The target is a DUF7344 domain-containing protein from Halobacteria.

Target sequence: MTTETSNAESRTGTDSLPANTIFELLLDDQRRDALQYLSGKVGAVALEDLVAQVALRDGEASGTRVDAITAGFRHNHLPKLIDAAVVRYDTDAGTVERRPEAAALDPFLQLARRYEP

Starting nanobody binder, numbered sequentially along the chain: QVQLVETGGGLVQAGGSLRLSCAASGNILIILIAGWYRQAPGKQRELVAAIDFFGSTSYADSVQGRFTISRDNAKNAVYLQMNSLTPEDTAVYFCNALIIDVGSRGRAENYWGQGTQVTVSS

Nothing here has been measured: all structures and effects on binding are computed predictions.

Round 1 makes L98K+I100Y in the binder's CDR3, where L98 rests on target L26 and I100 on target A112 and Y115. Predicted binding is reduced, so the starting design remains the template, the best design so far and the basis for the next round. The variant has no reliable pose. A charge beside a leucine or a bulkier ring at position 100 could be responsible.

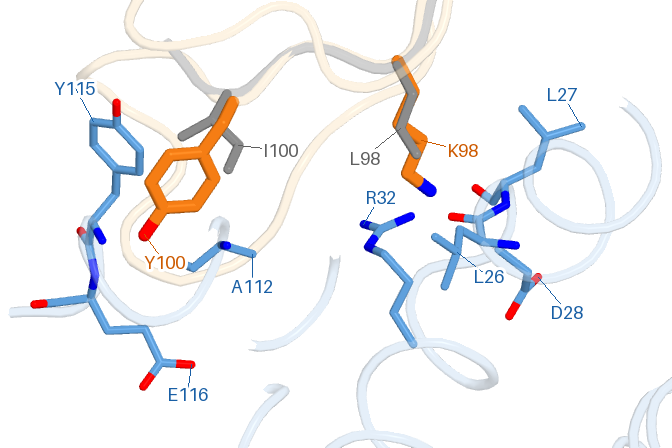
L98K+I100Y overlaid on the template's pose, with old side chains gray, new ones orange and target residues, including L26, A112 and Y115, blue. These views use one predicted model apiece and draw its polar contacts as dashes; the discussion ignores those that don't recur across predictions.

Round 2 tries A50S+F53Y in CDR2. A50 grazes target A19, N20 and F23, while F53 lies against target L111. Predicted binding is essentially unchanged, and the template stays. Y53 keeps the L111 contact, S50 brushes N20, and binder G106 loses its backbone hydrogen bond to target Y115. The added hydroxyls appear to offer little.

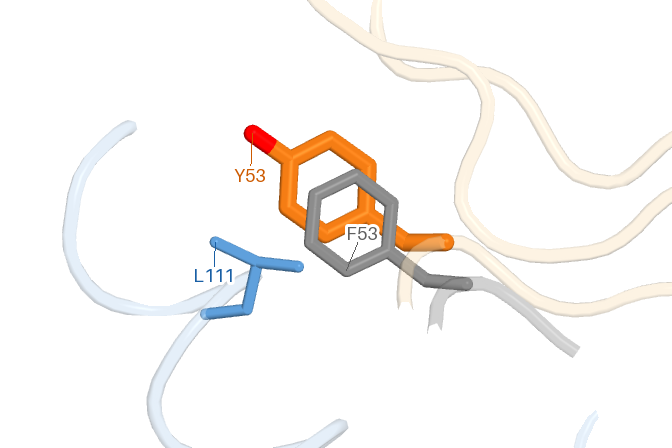
F53Y beside target L111.

In round 3, L32D+R105Y replaces residues that touch target L111 and P117, respectively. Computed binding goes down, and the pair is dropped. No dependable complex emerges. Aspartate is costly to strip of water and may suit L111 poorly, although R105Y could also contribute.

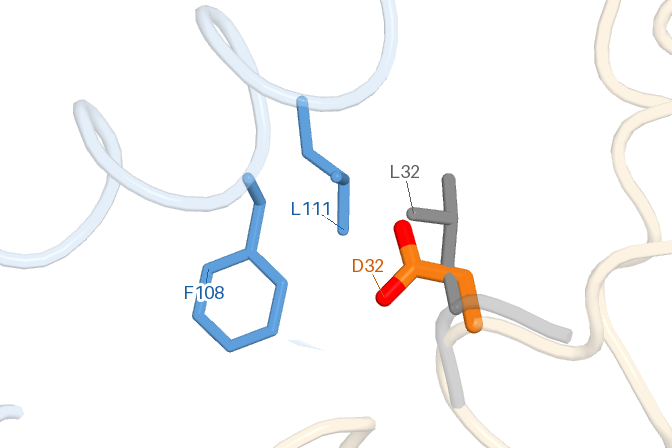
L32D overlaid on the template's pose near target F108 and L111.

Round 4 makes L32I+E109K. Binder L32 contacts target L111, and E109 only skims target R32. The pair is predicted to strengthen binding and enters the template. I32 reaches target F108 and A112 as well as L111, while K109 remains peripheral. Binder Y37 and L47 gain contact with target F23, and binder S58 with target A19, though the G106 hydrogen bond is lost. The differently branched isoleucine may fit this nonpolar helix face better, but neither mutation is tested alone.

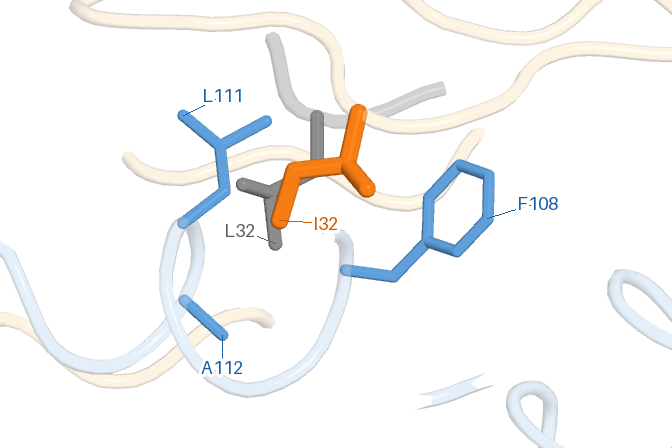
L32I with target F108, L111 and A112.

Round 5 introduces R105P where the arginine now only brushes target Y115, E116 and P117. Computed binding holds about level, and R105 is retained. Proline touches the same residues just as lightly, which suggests that the arginine adds little. Elsewhere, the backbone of binder N110 gains a hydrogen bond to target D29, while binder S58 loses its bond to target N20.

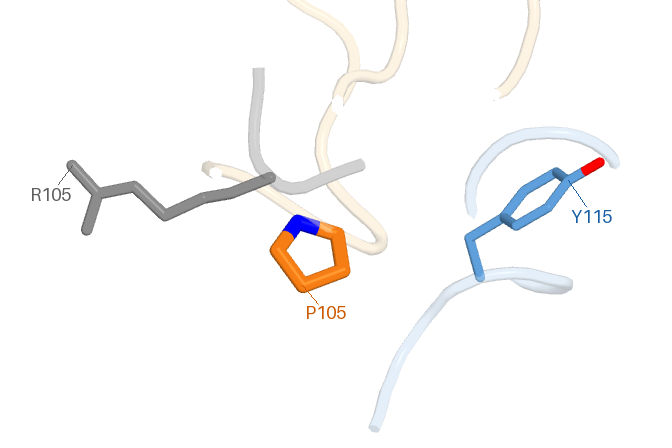
R105P beside target Y115.

Round 6 tests S58K, replacing a CDR2 serine that sits against target A19 and N20 and hydrogen bonds to the latter. Predicted binding is sharply reduced, and the serine stays. The variant cannot be placed with confidence. Lysine is probably too long for a site where a short hydroxyl group already reaches the target.

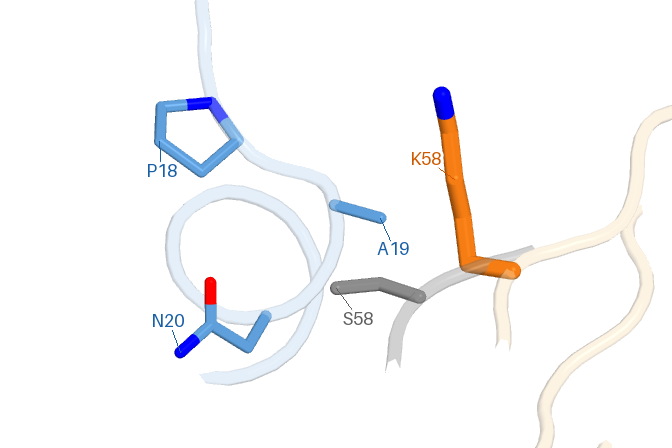
S58K near target P18, A19 and N20.

Round 7 combines I33G+L98W. In CDR1, I33 nestles against target I22, F23 and F108, while binder L98 now leans on target R32. The combination is predicted to weaken binding greatly and is discarded. With no trustworthy pose, both a cavity left by glycine and crowding by tryptophan are plausible causes.

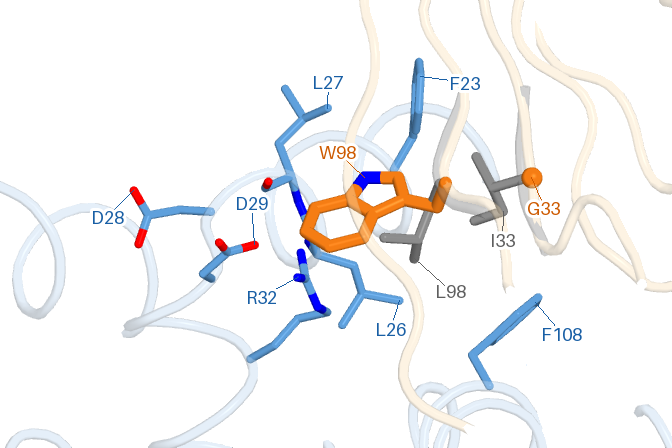
I33G+L98W overlaid on the template's pose near target F23, L26, R32 and F108.

Round 8 makes R105I+R107N. R105 lightly touches the target's last residues. R107 forms a salt bridge with target D33 and, despite their like charges, lies along target R57 and hydrogen bonds to its backbone. Computed binding goes down steeply, leaving the template as it is. The new contacts are uncertain, but since position 105 tolerates proline, losing the reach and charge of R107 is the likelier cause.

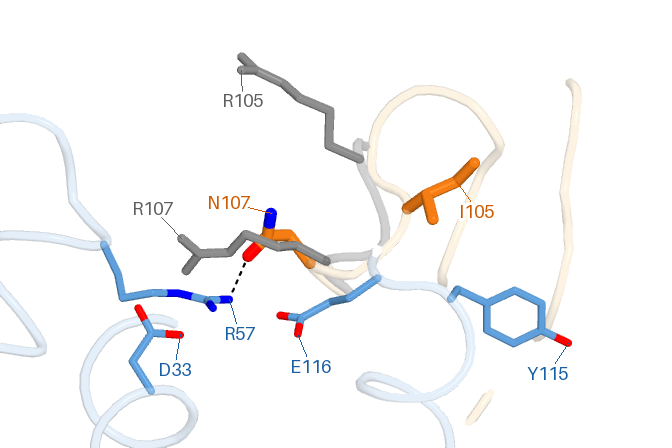
R105I+R107N with target D33, R57, Y115 and E116.

In round 9, I32T+I33N changes the neighboring isoleucines that together cover target I22, F23, F108, L111 and A112. Predicted binding is greatly reduced, and neither mutation is kept. The model finds no convincing arrangement, presumably because smaller, polar side chains are poor partners for this hydrophobic patch.

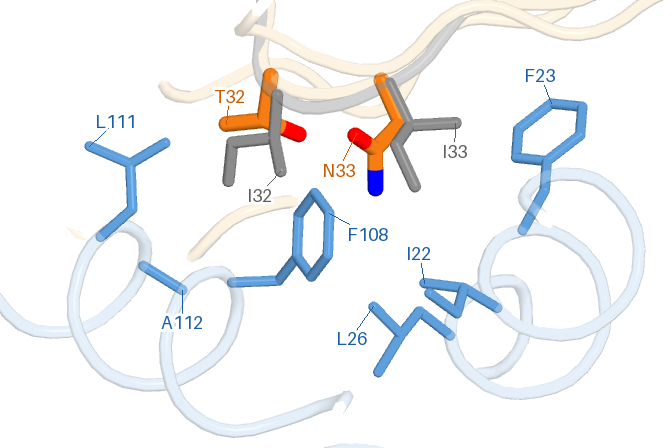
I32T+I33N overlaid on the template's pose near target I22, F23, F108 and L111.

Round 10 tries F53S+K109E, replacing the ring on target L111 and restoring the original glutamate at a position that grazes target R32. This is predicted to weaken binding, so the template stands. S53 scarcely reaches L111, while E109 is as peripheral as the lysine. Lost nonpolar contact is a reasonable explanation, though the charge reversal may matter too.

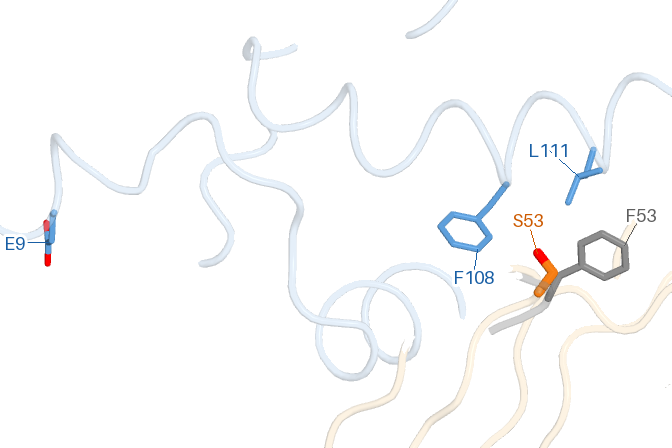
F53S with target E9, F108 and L111.

Round 11 makes G35Y+F53L. G35 is just within reach of target F23, and F53 rests on target L111. Computed binding drops substantially, and the pair is set aside. No reliable pose is available, but a tyrosine may find no room where there was only glycine. This round cannot separate that effect from F53L.

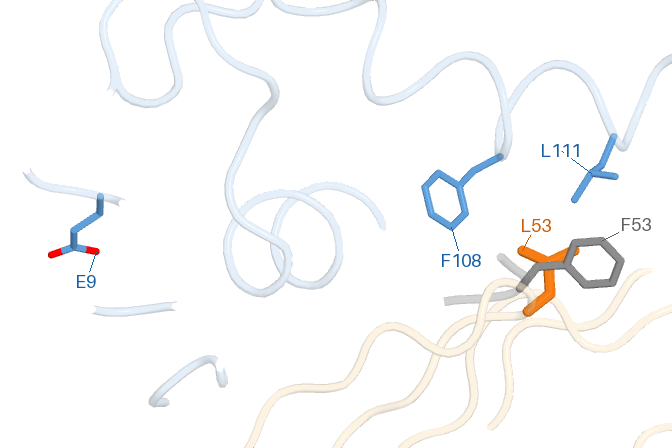
F53L with target E9, F108 and L111.

Round 12 introduces I33W+G106Y. I33 contacts target I22, F23 and F108, and G106 skims target A112, Y115 and E116. The template is kept, as predicted binding is much reduced. The variant's placement is unresolved. Tryptophan may overfill its site, or CDR3 may need glycine's backbone freedom.

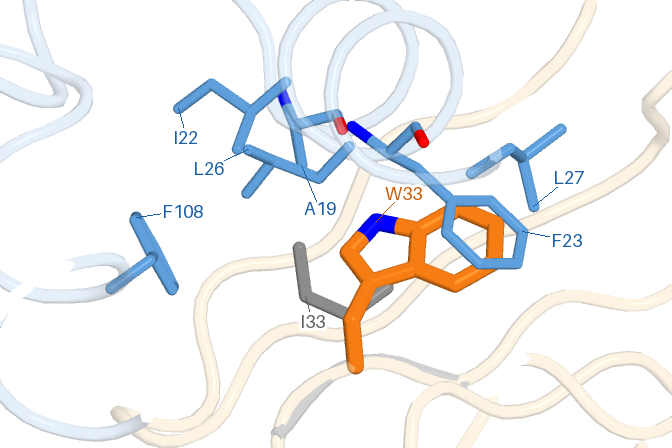
I33W overlaid on the template's pose near target I22, F23, L26 and F108.

Round 13 tests I32D+F53Y. Both original residues touch target L111, and I32 also meets target F108 and A112. The pair is predicted to weaken binding severely and is rejected. Although there is no dependable structure, F53Y is tolerated in round 2, so suspicion falls on aspartate facing a nonpolar surface, as in round 3.

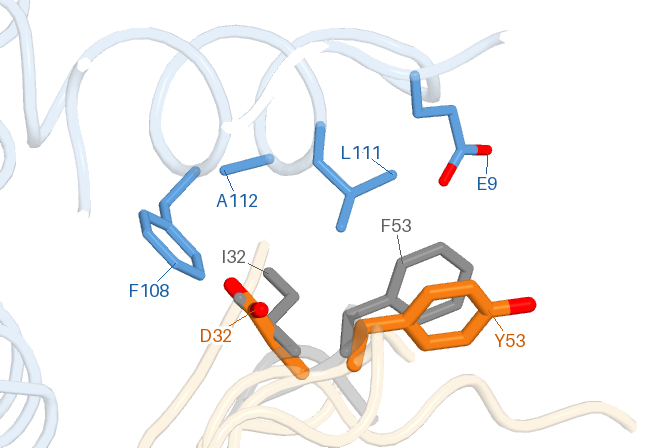
I32D+F53Y overlaid on the template's pose near target F108, L111 and A112.

Round 14 makes D52Y at a CDR2 residue lying against target F108. Computed binding goes far down, and D52 stays. The model cannot settle on a pose. An aromatic neighbor does not guarantee room for another ring, and tyrosine may crowd the site or disturb the loop's shape.

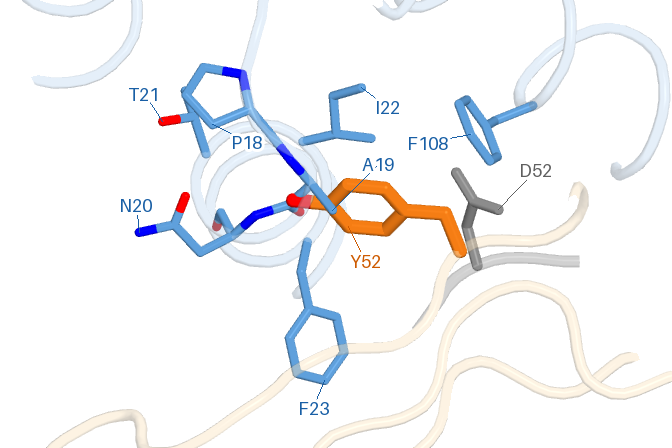
D52Y overlaid on the template's pose near target A19, I22, F23 and F108.

Round 15 combines I30F+S58L. I30 touches target L111 and Y115, while S58 meets target A19 and hydrogen bonds to target N20. Predicted binding is again greatly reduced, and both are dropped. No clear pose results. Leucine cannot make the serine's hydrogen bond and, like lysine, may be too large, though I30F could share the blame.

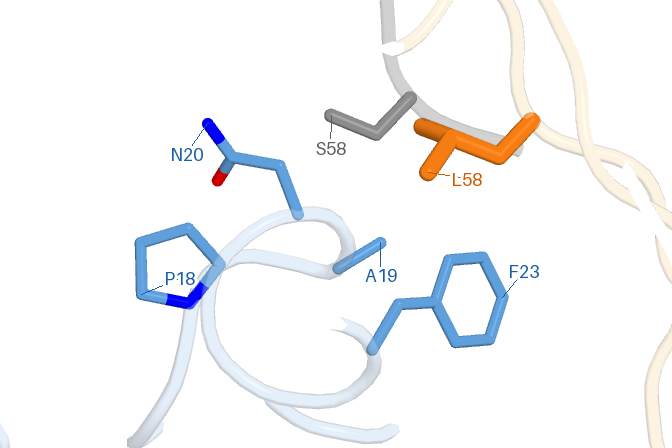
S58L near target P18, A19, N20 and F23.

Round 16 tries I100V, trimming one carbon from a side chain that contacts target A112 and Y115. Predicted binding is greatly improved, and the variant becomes the template. V100 retains only the Y115 contact. Binder I33 gains target L26 and loses I22, binder D52 and S58 gain target F23, and binder Y37 and L47 lose target F23 and N20, respectively. The shorter side chain may let the whole binder settle into a better fit.

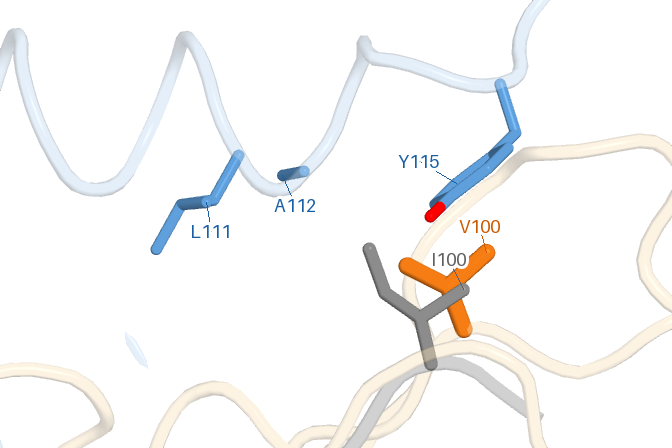
I100V with target L111, A112 and Y115.

Round 17 makes F53L+G103A. F53 sits on target L111, and G103 has no consistent target contact. Computed binding goes up, and both mutations are kept. L53 still meets L111, and A103 finds no steady partner. Binder I33 gains target L27, and binder L47 gains target F23 and E24, while binder I30 leaves target L111 and Y115 and binder I32 leaves target F108. These exchanges do not clearly explain the gain or show which mutation brings it. They come with leucine at 53, however, which points to G35Y as the likelier problem in round 11.

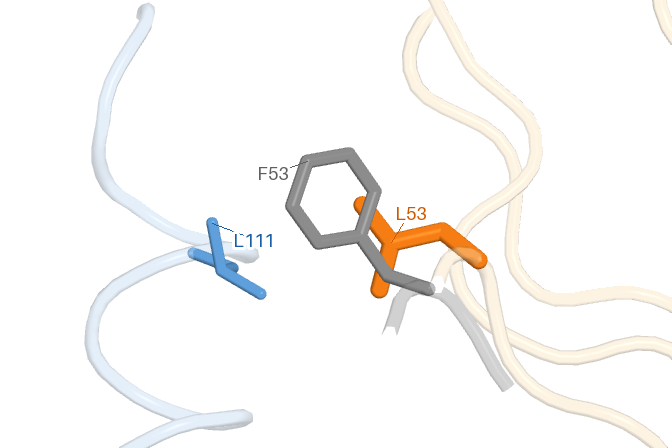
F53L beside target L111.

The best design carries L32I+F53L+I100V+G103A+E109K. Its interface is modelled with confidence, and its predicted binding is far stronger than that of the starting design.

Final sequence: QVQLVETGGGLVQAGGSLRLSCAASGNILIIIIAGWYRQAPGKQRELVAAIDLFGSTSYADSVQGRFTISRDNAKNAVYLQMNSLTPEDTAVYFCNALIVDVASRGRAKNYWGQGTQVTVSS

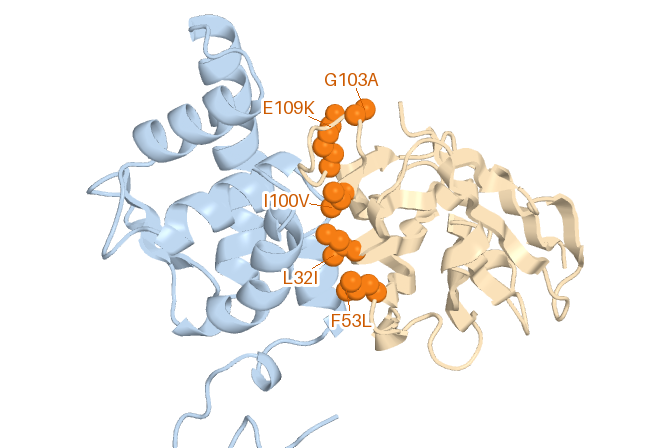
The final complex, with the target pale blue, the binder pale orange and side chains that differ from the start as orange spheres.

The predictions favor a binder that covers the target's nonpolar F23, L26, L27, F108, L111, A112 and Y115 with hydrophobic side chains of moderate size: isoleucine at binder positions 32 and 33, leucine or an aromatic ring at 53, and valine at 100. Framework Y37 and L47 extend this cover. Around it, they favor compact residues at 50 and 52, serine at 58 to hydrogen bond with target N20, and probably arginine at 107 to reach the backbone of target R57. Binder A108 and N110, never varied, add hydrogen bonds among target D28, D29 and R32.

The predictions disfavor lysine at 58 and tyrosine at 52. Less certainly, because the evidence comes from paired mutations, they also argue against polar or charged residues at 32 and 33, glycine at 33, serine at 53, leucine at 58, lysine at 98, and large rings at 33, 35, 98 and 100. Against this target, predicted binding benefits more from close fit than from added bulk.